User: The target is a DUF6968 domain-containing protein from Devosia: MMIAGVRKMTVMTDAGERTVEIRMYLPEPAGPAWDCRYEIDWPEGTISSFAGGNDAIAALHAAIEKIGMELYMSRYHHERRMWWLKPWEGYGFPLPKGARDLLIGHDQRFYGLDADSEGGPD
The starting nanobody, numbered sequentially along its chain, is: EVQLLESGGGLVQAGDSLRLSCAASGRTSSVKTMGWFRQAPGKEREFVAAINLKFDFLYYADSVKGRFTISRDNAKNTVYLQMNSLKPEDTAIYYCAAGTSPYPNLSILAEEYDYWGQGTQVTVSS

The two are predicted to dock like this:
């Protein structure tokens, strides 16, 4: 599989700072649909998952949002022990529409809800 | 209190498929994750697959990616493990597990699961 992108996050553990690498792979056909795989090297162990879509672009977009959910639902986010560039400025990932109230910092300003976003396509 | 009942195990030949089922009953509203673990003779229990029930996030061990598929039936509180292209190395007792942790990234850790089934044997002959 070919890597589409890598992001390195920092988490604070009891043993000190650790790098958490996020790897997203180029979408691949999965029967009539497409899957975009990703991995996250959490200190507790590497997780591997994917998102699907009707074409490669849809799968890639879905994977970016699903990675965002992985980060925002993690223990490290909830305990404020994770950052990308600056503490508590978000991680550079959007969230699905129903979860955008969870966004923080820079992510909230870039991807968060506003009047135009709430009125988006049905 | 959650009770888990596995079914679908058996003896098959390499290359065959099996589908495991795990039905959850009792106080299932607190269950956030369901997963499958396995233990071969003389080896430590290892993670196989998990599903986060709120967000439908699916996780797989590297050894089973592309061959195994976890899924669920929302109406029946049941998860399934479709096992294709079985290898002798897949021989193990397969355990269903259910957890209450809200953190999906911990779904790969057996210690995050509060409820366990009795296991179902899968044997793959060469």
């Amino acid at each position: 599989m070919m890597i589409a992108g890598v992001r390195k996050m920092t988490v604070m553990t009891d043993a000190g700072e650790r790098t958490v690498e996020i790897r997203m792979y180029l979408p691949e056909p999965a029967g009539p649909a497409w899957d975009c795989r990703y991995e996250i090297d959490w200190p507790e162990g590497t997780i591997s998952s994917f998102a699907g879509g009707n074409d490669a672009i849809a799968a890639l977009h879905a994977a970016i949002e699903k990675i965002g959910m992985e980060l925002y639902m993690s223990r490290y986010h909830h305990e404020r022990r994770m950052w990308w560039l600056k503490p508590w400025e978000g991680y550079g990932f959007p969230l699905p529409k129903g979860a955008r109230d969870l966004l923080i910092g820079h992510d909230q300003r870039f991807y968060g809800l506003d009047a135009d976003s709430e009125g988006g396509p049905d | 209190e959650v009770q888990l009942l596995e079914s679908g195990g058996g003896l098959v030949q390499a290359g065959d498929s099996l589908r495991l089922s795990c039905a959850a009953s009792g106080r299932t509203s607190s269950v956030k994750t369901m997963g499958w673990f396995r233990q071969a003779p003389g080896k430590e229990r290892e993670f196989v697959a998990a599903i986060n029930l709120k967000f439908d996030f699916l996780y797989y061990a590297d050894s089973v990616k592309g061959r195994f598929t976890i899924s669920r039936d929302n109406a029946k509180n049941t998860v399934y493990l479709q096992m294709n292209s079985l290898k002798p190395e897949d021989t193990a007792i397969y355990y269903c597990a259910a957890g209450t942790s809200p953190y999906p990234n911990l779904s790969i850790l057996a210690e995050e699961y509060d409820y366990w089934g009795q296991g179902t044997q899968v044997t793959v002959s060469s």

Advisor: Every structure and outcome here is computed by a structural model, so the effects are plausible but untested.

User: The first mutant is Y103D, in the binder's CDR3. Y103 lies against the target's R75 and H78. What happens?

Advisor: The calculation disfavors it, and the complex has no reliable pose. Aspartate might seem a match for R75, but it probably cannot replace the ring's broad contact. The starting design remains the baseline.

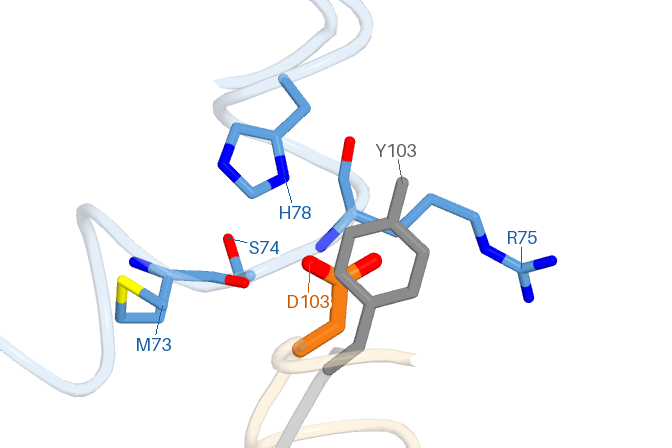
Y103D near target M73, S74, R75 and H78, with the old side chain gray, the new one orange and target residues blue. Here and below, any dashes link polar atoms that lie close in one sampled model; only those that persist from model to model count as bonds in the text.

User: What about N52F in CDR2? N52 has no steady contact with the target.

Advisor: Predicted affinity increases, making this mutant the baseline. F52 reaches the target's M73, whose flexible, nonpolar side chain is a likely partner for an aromatic ring.

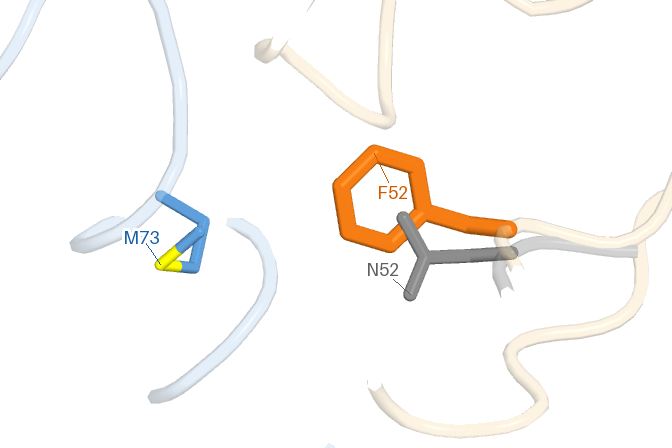
N52F beside target M73.

User: In CDR3, I108 rests on the target's G45 and I47. How does I108F fare?

Advisor: It is predicted to be deleterious, so I108 stays. The ring keeps those contacts and adds the target's E44. The contacts don't explain the loss, though the larger side chain may fit this strand less well.

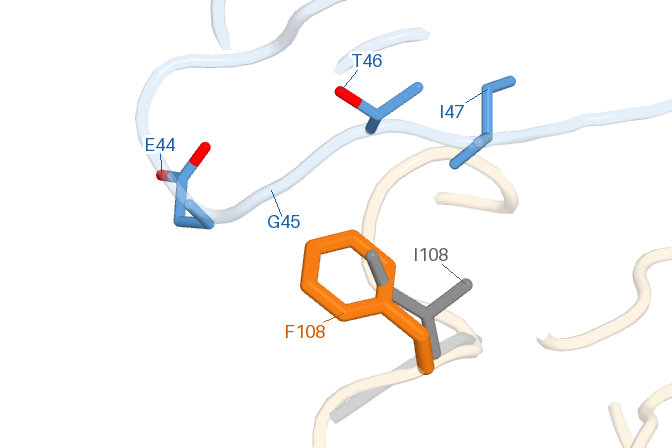
I108F with target E44, G45, T46 and I47.

User: Y59 in CDR2 touches the target's I47, S49 and E70, and hydrogen-bonds to E70. What does Y59F do?

Advisor: Predicted affinity decreases, and the model cannot place the binder with confidence. The swap removes only the hydroxyl, which suggests that the bond to E70 matters. Y59 is kept.

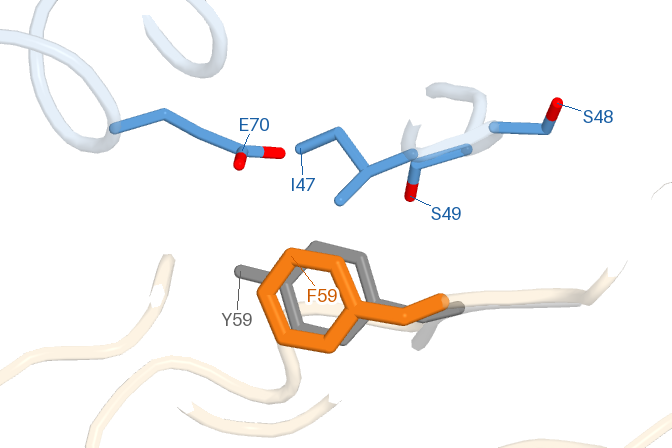
Y59F with target I47, S48, S49 and E70.

User: And F55L in CDR2, where the ring contacts the target's M69 and M73?

Advisor: This swap is favored by the calculation and joins N52F in the baseline. L55 keeps M69 but gives up M73. A smaller nonpolar residue may sit more easily on this helix, although the contacts alone don't account for the gain.

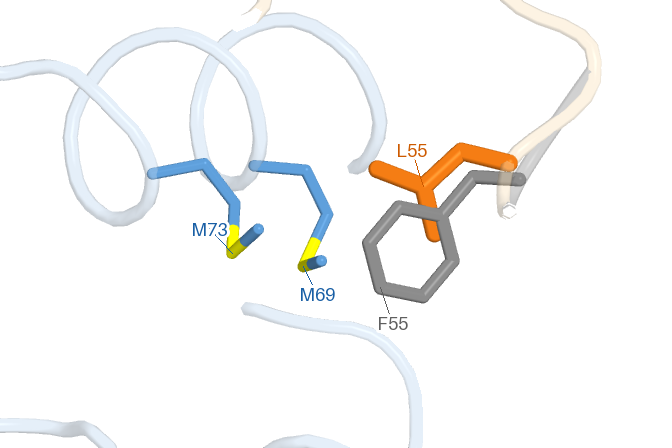
F55L beside target M69 and M73.

User: Y59R replaces the tyrosine that meets the target's I47, S49 and E70. What is predicted?

Advisor: A large decrease in affinity, so the baseline holds. R59 touches I47 and forms a salt bridge with E70, but the surrounding interface shifts. Binder Y60 loses its backbone bond to target S48, and binder L58 leaves target F50. Binder K65 trades its salt bridge with target E39 for contact with F50, while binder D62 pairs with target R37. The new charge pairs apparently cannot make up for the disturbed strand contacts.

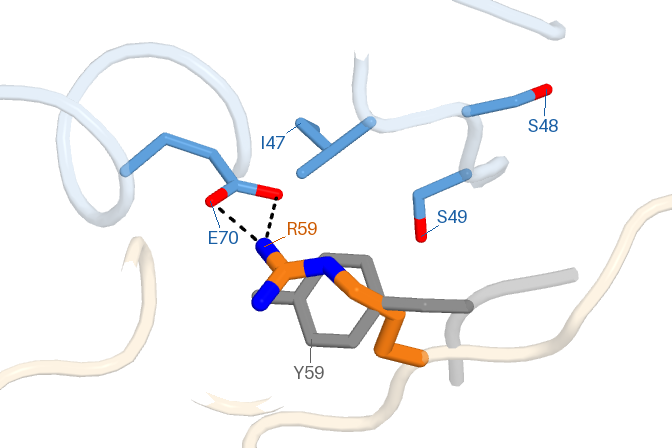
Y59R with target I47, S48, S49 and E70.

User: How about Y59P, at that same contact with the target's I47, S49 and E70?

Advisor: It is strongly disfavored and dropped, with no dependable pose. Proline lacks both ring surface and hydroxyl of tyrosine, and may distort the backbone between binder L58 and Y60, which both hydrogen-bond to the target's strand.

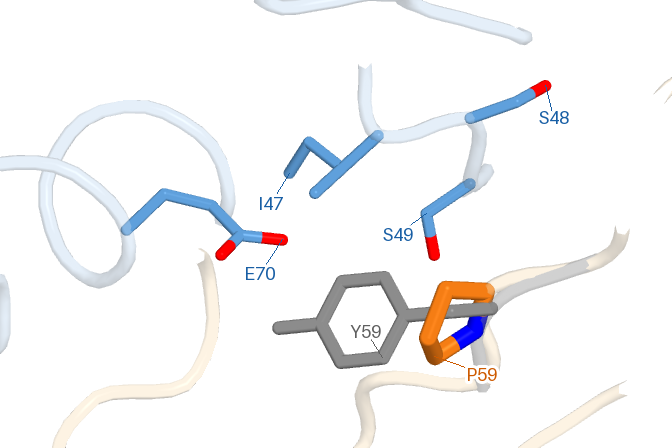
Y59P laid onto the earlier design's pose, with target I47, S48, S49 and E70.

User: In the baseline, F52 only grazes the target's M73. What about F52W?

Advisor: The swap is predicted to be neutral, so F52 stays. W52 rests against M73, and binder K54 now touches it too. The extra contact seems to add little beyond what phenylalanine offers.

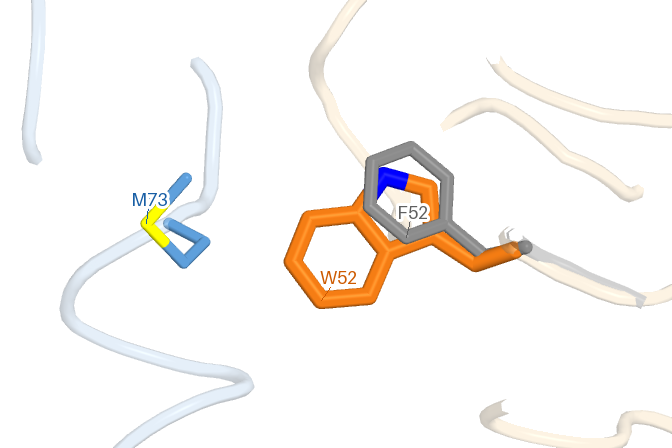
F52W beside target M73.

User: What does Y59E do in place of the tyrosine on the target's I47, S49 and E70?

Advisor: Predicted affinity falls sharply, and the mutant is set aside. E59 still touches I47 but puts a negative charge near E70, probably replacing a hydrogen bond with repulsion. Binder L55 also loses target M69, while binder I108 picks up target E44.

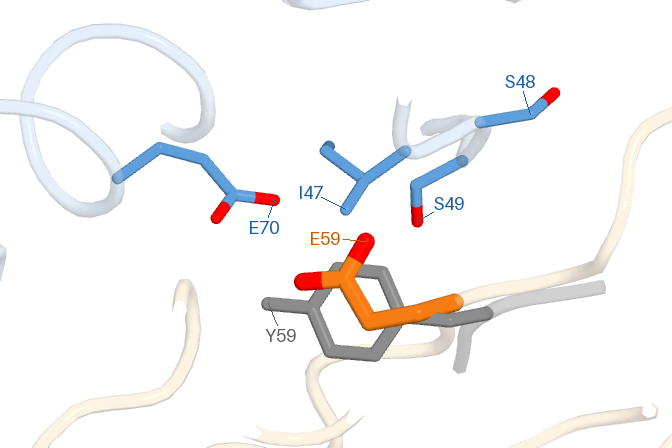
Y59E with target I47, S48, S49 and E70.

User: And Y59N, again replacing the side chain that bonds to the target's E70?

Advisor: The calculation strongly disfavors it, leaving Y59 in place. N59 retains only I47, and binder L55 gains target M73. Asparagine can donate a hydrogen bond but is probably too short to reach E70. This site seems to need tyrosine's ring and hydroxyl together.

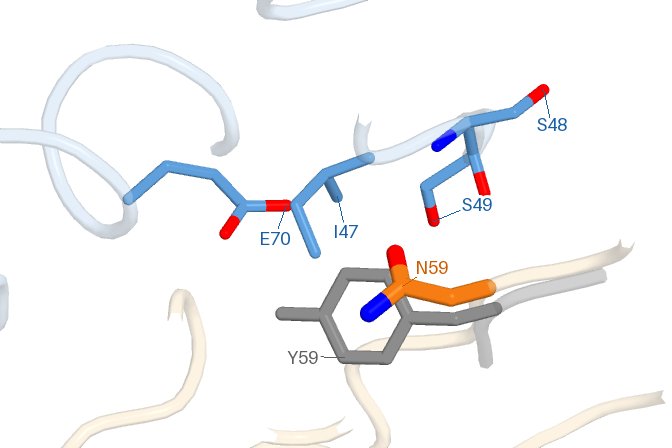
Y59N with target I47, S48, S49 and E70.

User: F57 in CDR2 lies across the target's K66, M69 and E70. How does F57K do?

Advisor: It is predicted to be highly deleterious, and the pose becomes uncertain, so F57 stays. Lysine could in principle pair with E70, but it would also approach K66, and it lacks a flat face to cover the helix.

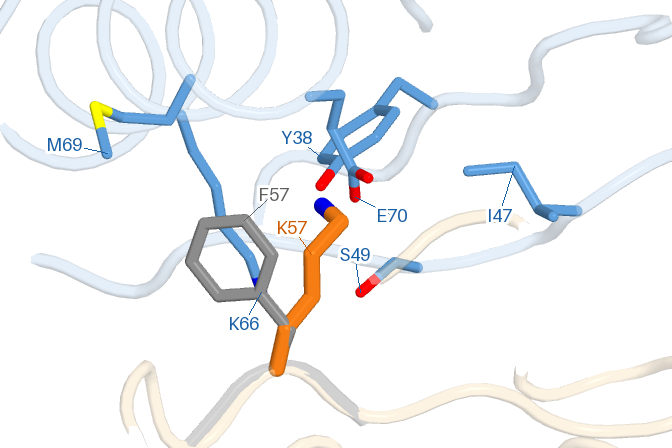
F57K laid onto the earlier design's pose, with target Y38, I47, S49, K66, M69 and E70.

User: N105 in CDR3 touches the target's W42 and S74 and hydrogen-bonds to the backbone of R75. What about N105I?

Advisor: Predicted affinity drops steeply, with no trustworthy pose, and the baseline is unchanged. Isoleucine's side chain cannot hydrogen-bond, and its branched shape may fit poorly here.

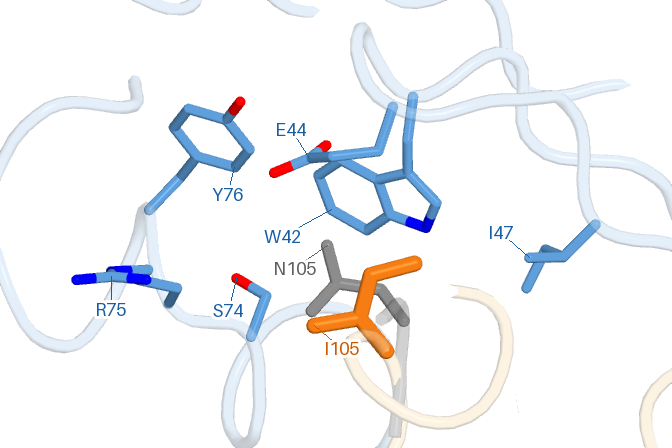
N105I with target W42, E44, I47, S74, R75 and Y76.

User: What does F52D do to the residue that brushes the target's M73?

Advisor: The calculation strongly disfavors it and finds no convincing pose, so F52 remains. Such light contact hardly explains so large a loss. A charge may be poorly tolerated beside the methionine, or it may unsettle CDR2.

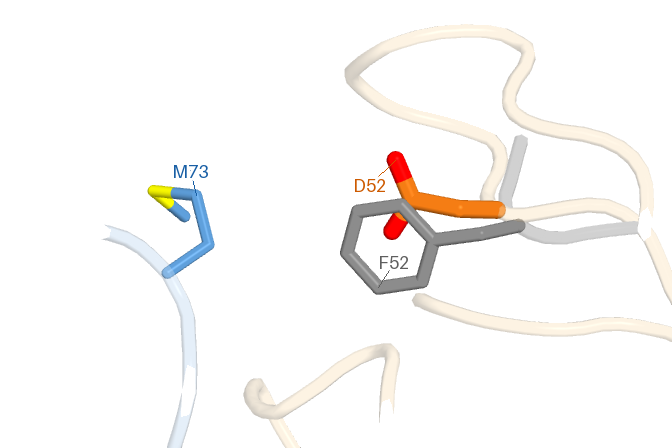
F52D beside target M73.

User: How does F57Q fare, replacing the ring on the target's K66, M69 and E70?

Advisor: Predicted affinity decreases greatly, and the binder's placement is unreliable. F57 is kept. Glutamine is uncharged yet suffers as lysine does, which points to the lost nonpolar ring as the shared cause.

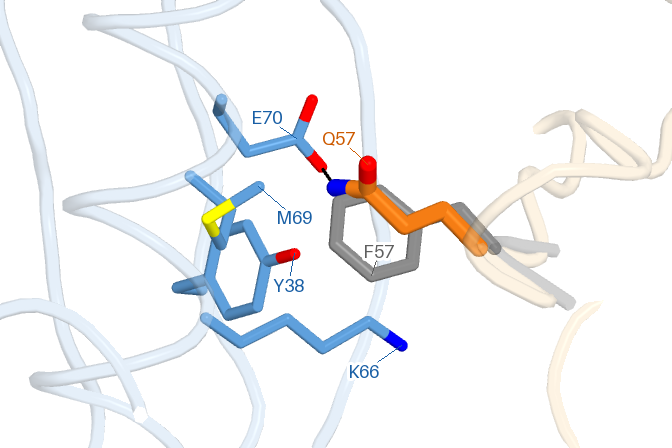
F57Q with target Y38, K66, M69 and E70.

User: Next is N105E, at the asparagine that meets the target's W42, S74 and R75 backbone. What happens?

Advisor: It is predicted to be highly beneficial and enters the baseline. E105 makes the same contacts, including the hydrogen bond, so they don't explain the gain. A carboxylate may accept that bond more strongly and suit the nearby positive R75, though no salt bridge is modelled.

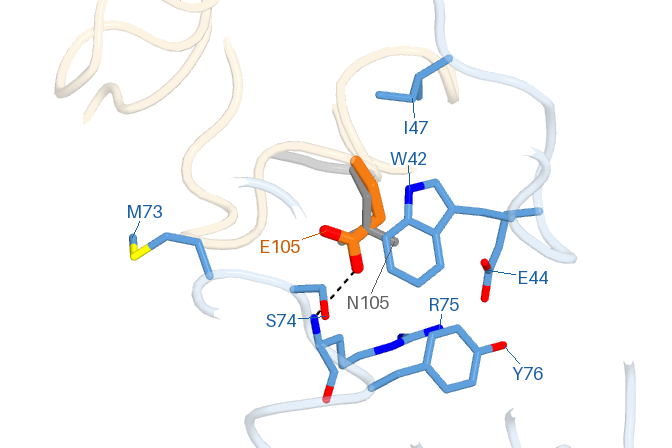
N105E with target W42, E44, I47, M73, S74, R75 and Y76.

User: From there, what about E105S? The glutamate touches the target's W42 and S74 and bonds to the R75 backbone.

Advisor: That mutant is disfavored, so E105 stays. S105 keeps W42 but loses S74 and the hydrogen bond. Serine is polar but probably too short to span the site.

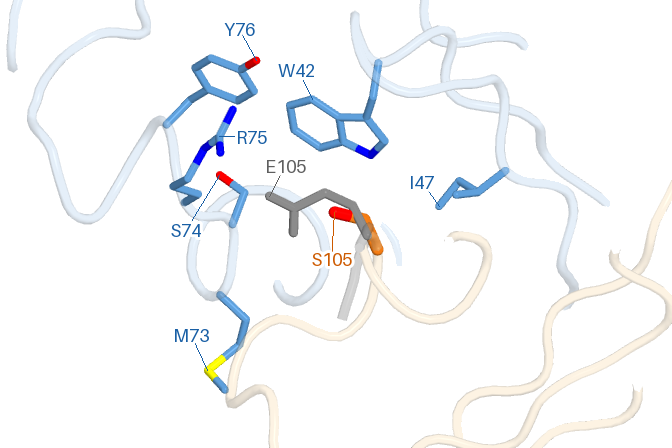
E105S with target W42, I47, M73, S74, R75 and Y76.

User: L106 in CDR3 sits against the target's E44. What does L106R do?

Advisor: Predicted affinity is essentially unchanged, and L106 is retained. R106 keeps the contact and adds a salt bridge to E44, but it also comes near the target's R75. Attraction and repulsion may cancel.

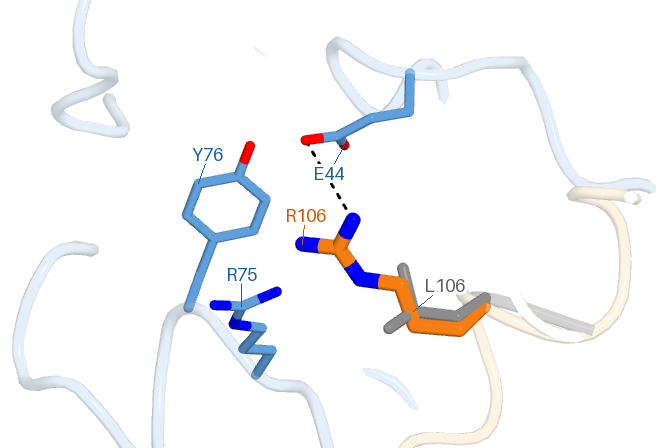
L106R with target E44, R75 and Y76.

User: Y103 now contacts the target's S74, R75 and H78, with a hydrogen bond to H78. How about Y103H?

Advisor: The prediction is neutral, so Y103 stays. H103 touches the same residues but hydrogen-bonds to the target's M73 backbone instead, and binder L106 loses target E44. Given the aspartate result, a ring able to hydrogen-bond may be what suits this spot.

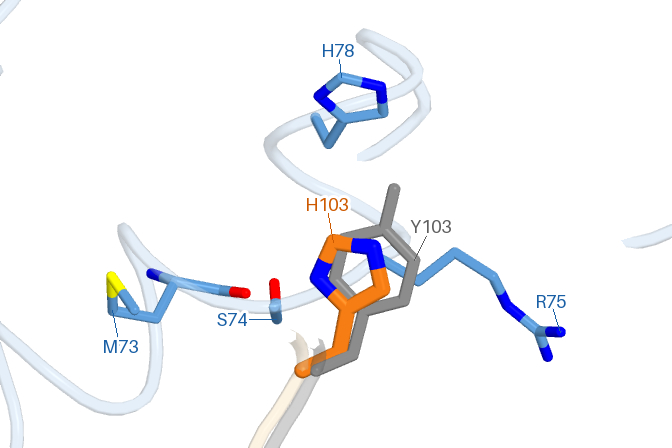
Y103H with target M73, S74, R75 and H78.

User: Which design is best overall?

Advisor: The one carrying N52F, F55L and N105E, which is strongly favored over the start and has a confidently predicted interface: EVQLLESGGGLVQAGDSLRLSCAASGRTSSVKTMGWFRQAPGKEREFVAAIFLKLDFLYYADSVKGRFTISRDNAKNTVYLQMNSLKPEDTAIYYCAAGTSPYPELSILAEEYDYWGQGTQVTVSS

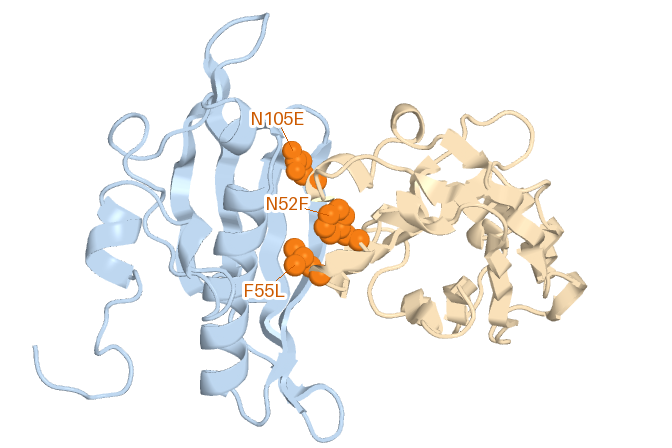
The whole final complex, with the target pale blue, the binder pale orange and side chains that differ from the start as orange spheres.

User: What does this target want from a binder?

Advisor: The predictions favor a CDR2 that joins the target's strand and covers the adjacent helix. Binder Y59 is best left as tyrosine, lying on target I47 and S49 and bonding to E70. Binder F57 supplies a nonpolar ring over target K66, M69 and E70. Leucine is preferred to phenylalanine at binder position 55, against target M69, and position 52 favors an aromatic near target M73, though that contact is marginal. The backbone bonds from binder L58 and Y60 to target S49 and S48, and the salt bridge from binder K65 to target E39, look worth preserving, although those residues are not varied.

In CDR3, the predictions favor glutamate at 105, reaching target W42, S74 and the R75 backbone. Tyrosine or histidine suits 103, against target R75 and H78. Isoleucine is preferred to phenylalanine at 108, while 106 accepts leucine or arginine.

They argue against replacing Y59, putting lysine or glutamine at 57, aspartate at 52 or 103, or isoleucine or serine at 105. Added salt bridges and extra bulk bring no predicted gain by themselves, so a swap should keep the shape and hydrogen bonds its site already uses.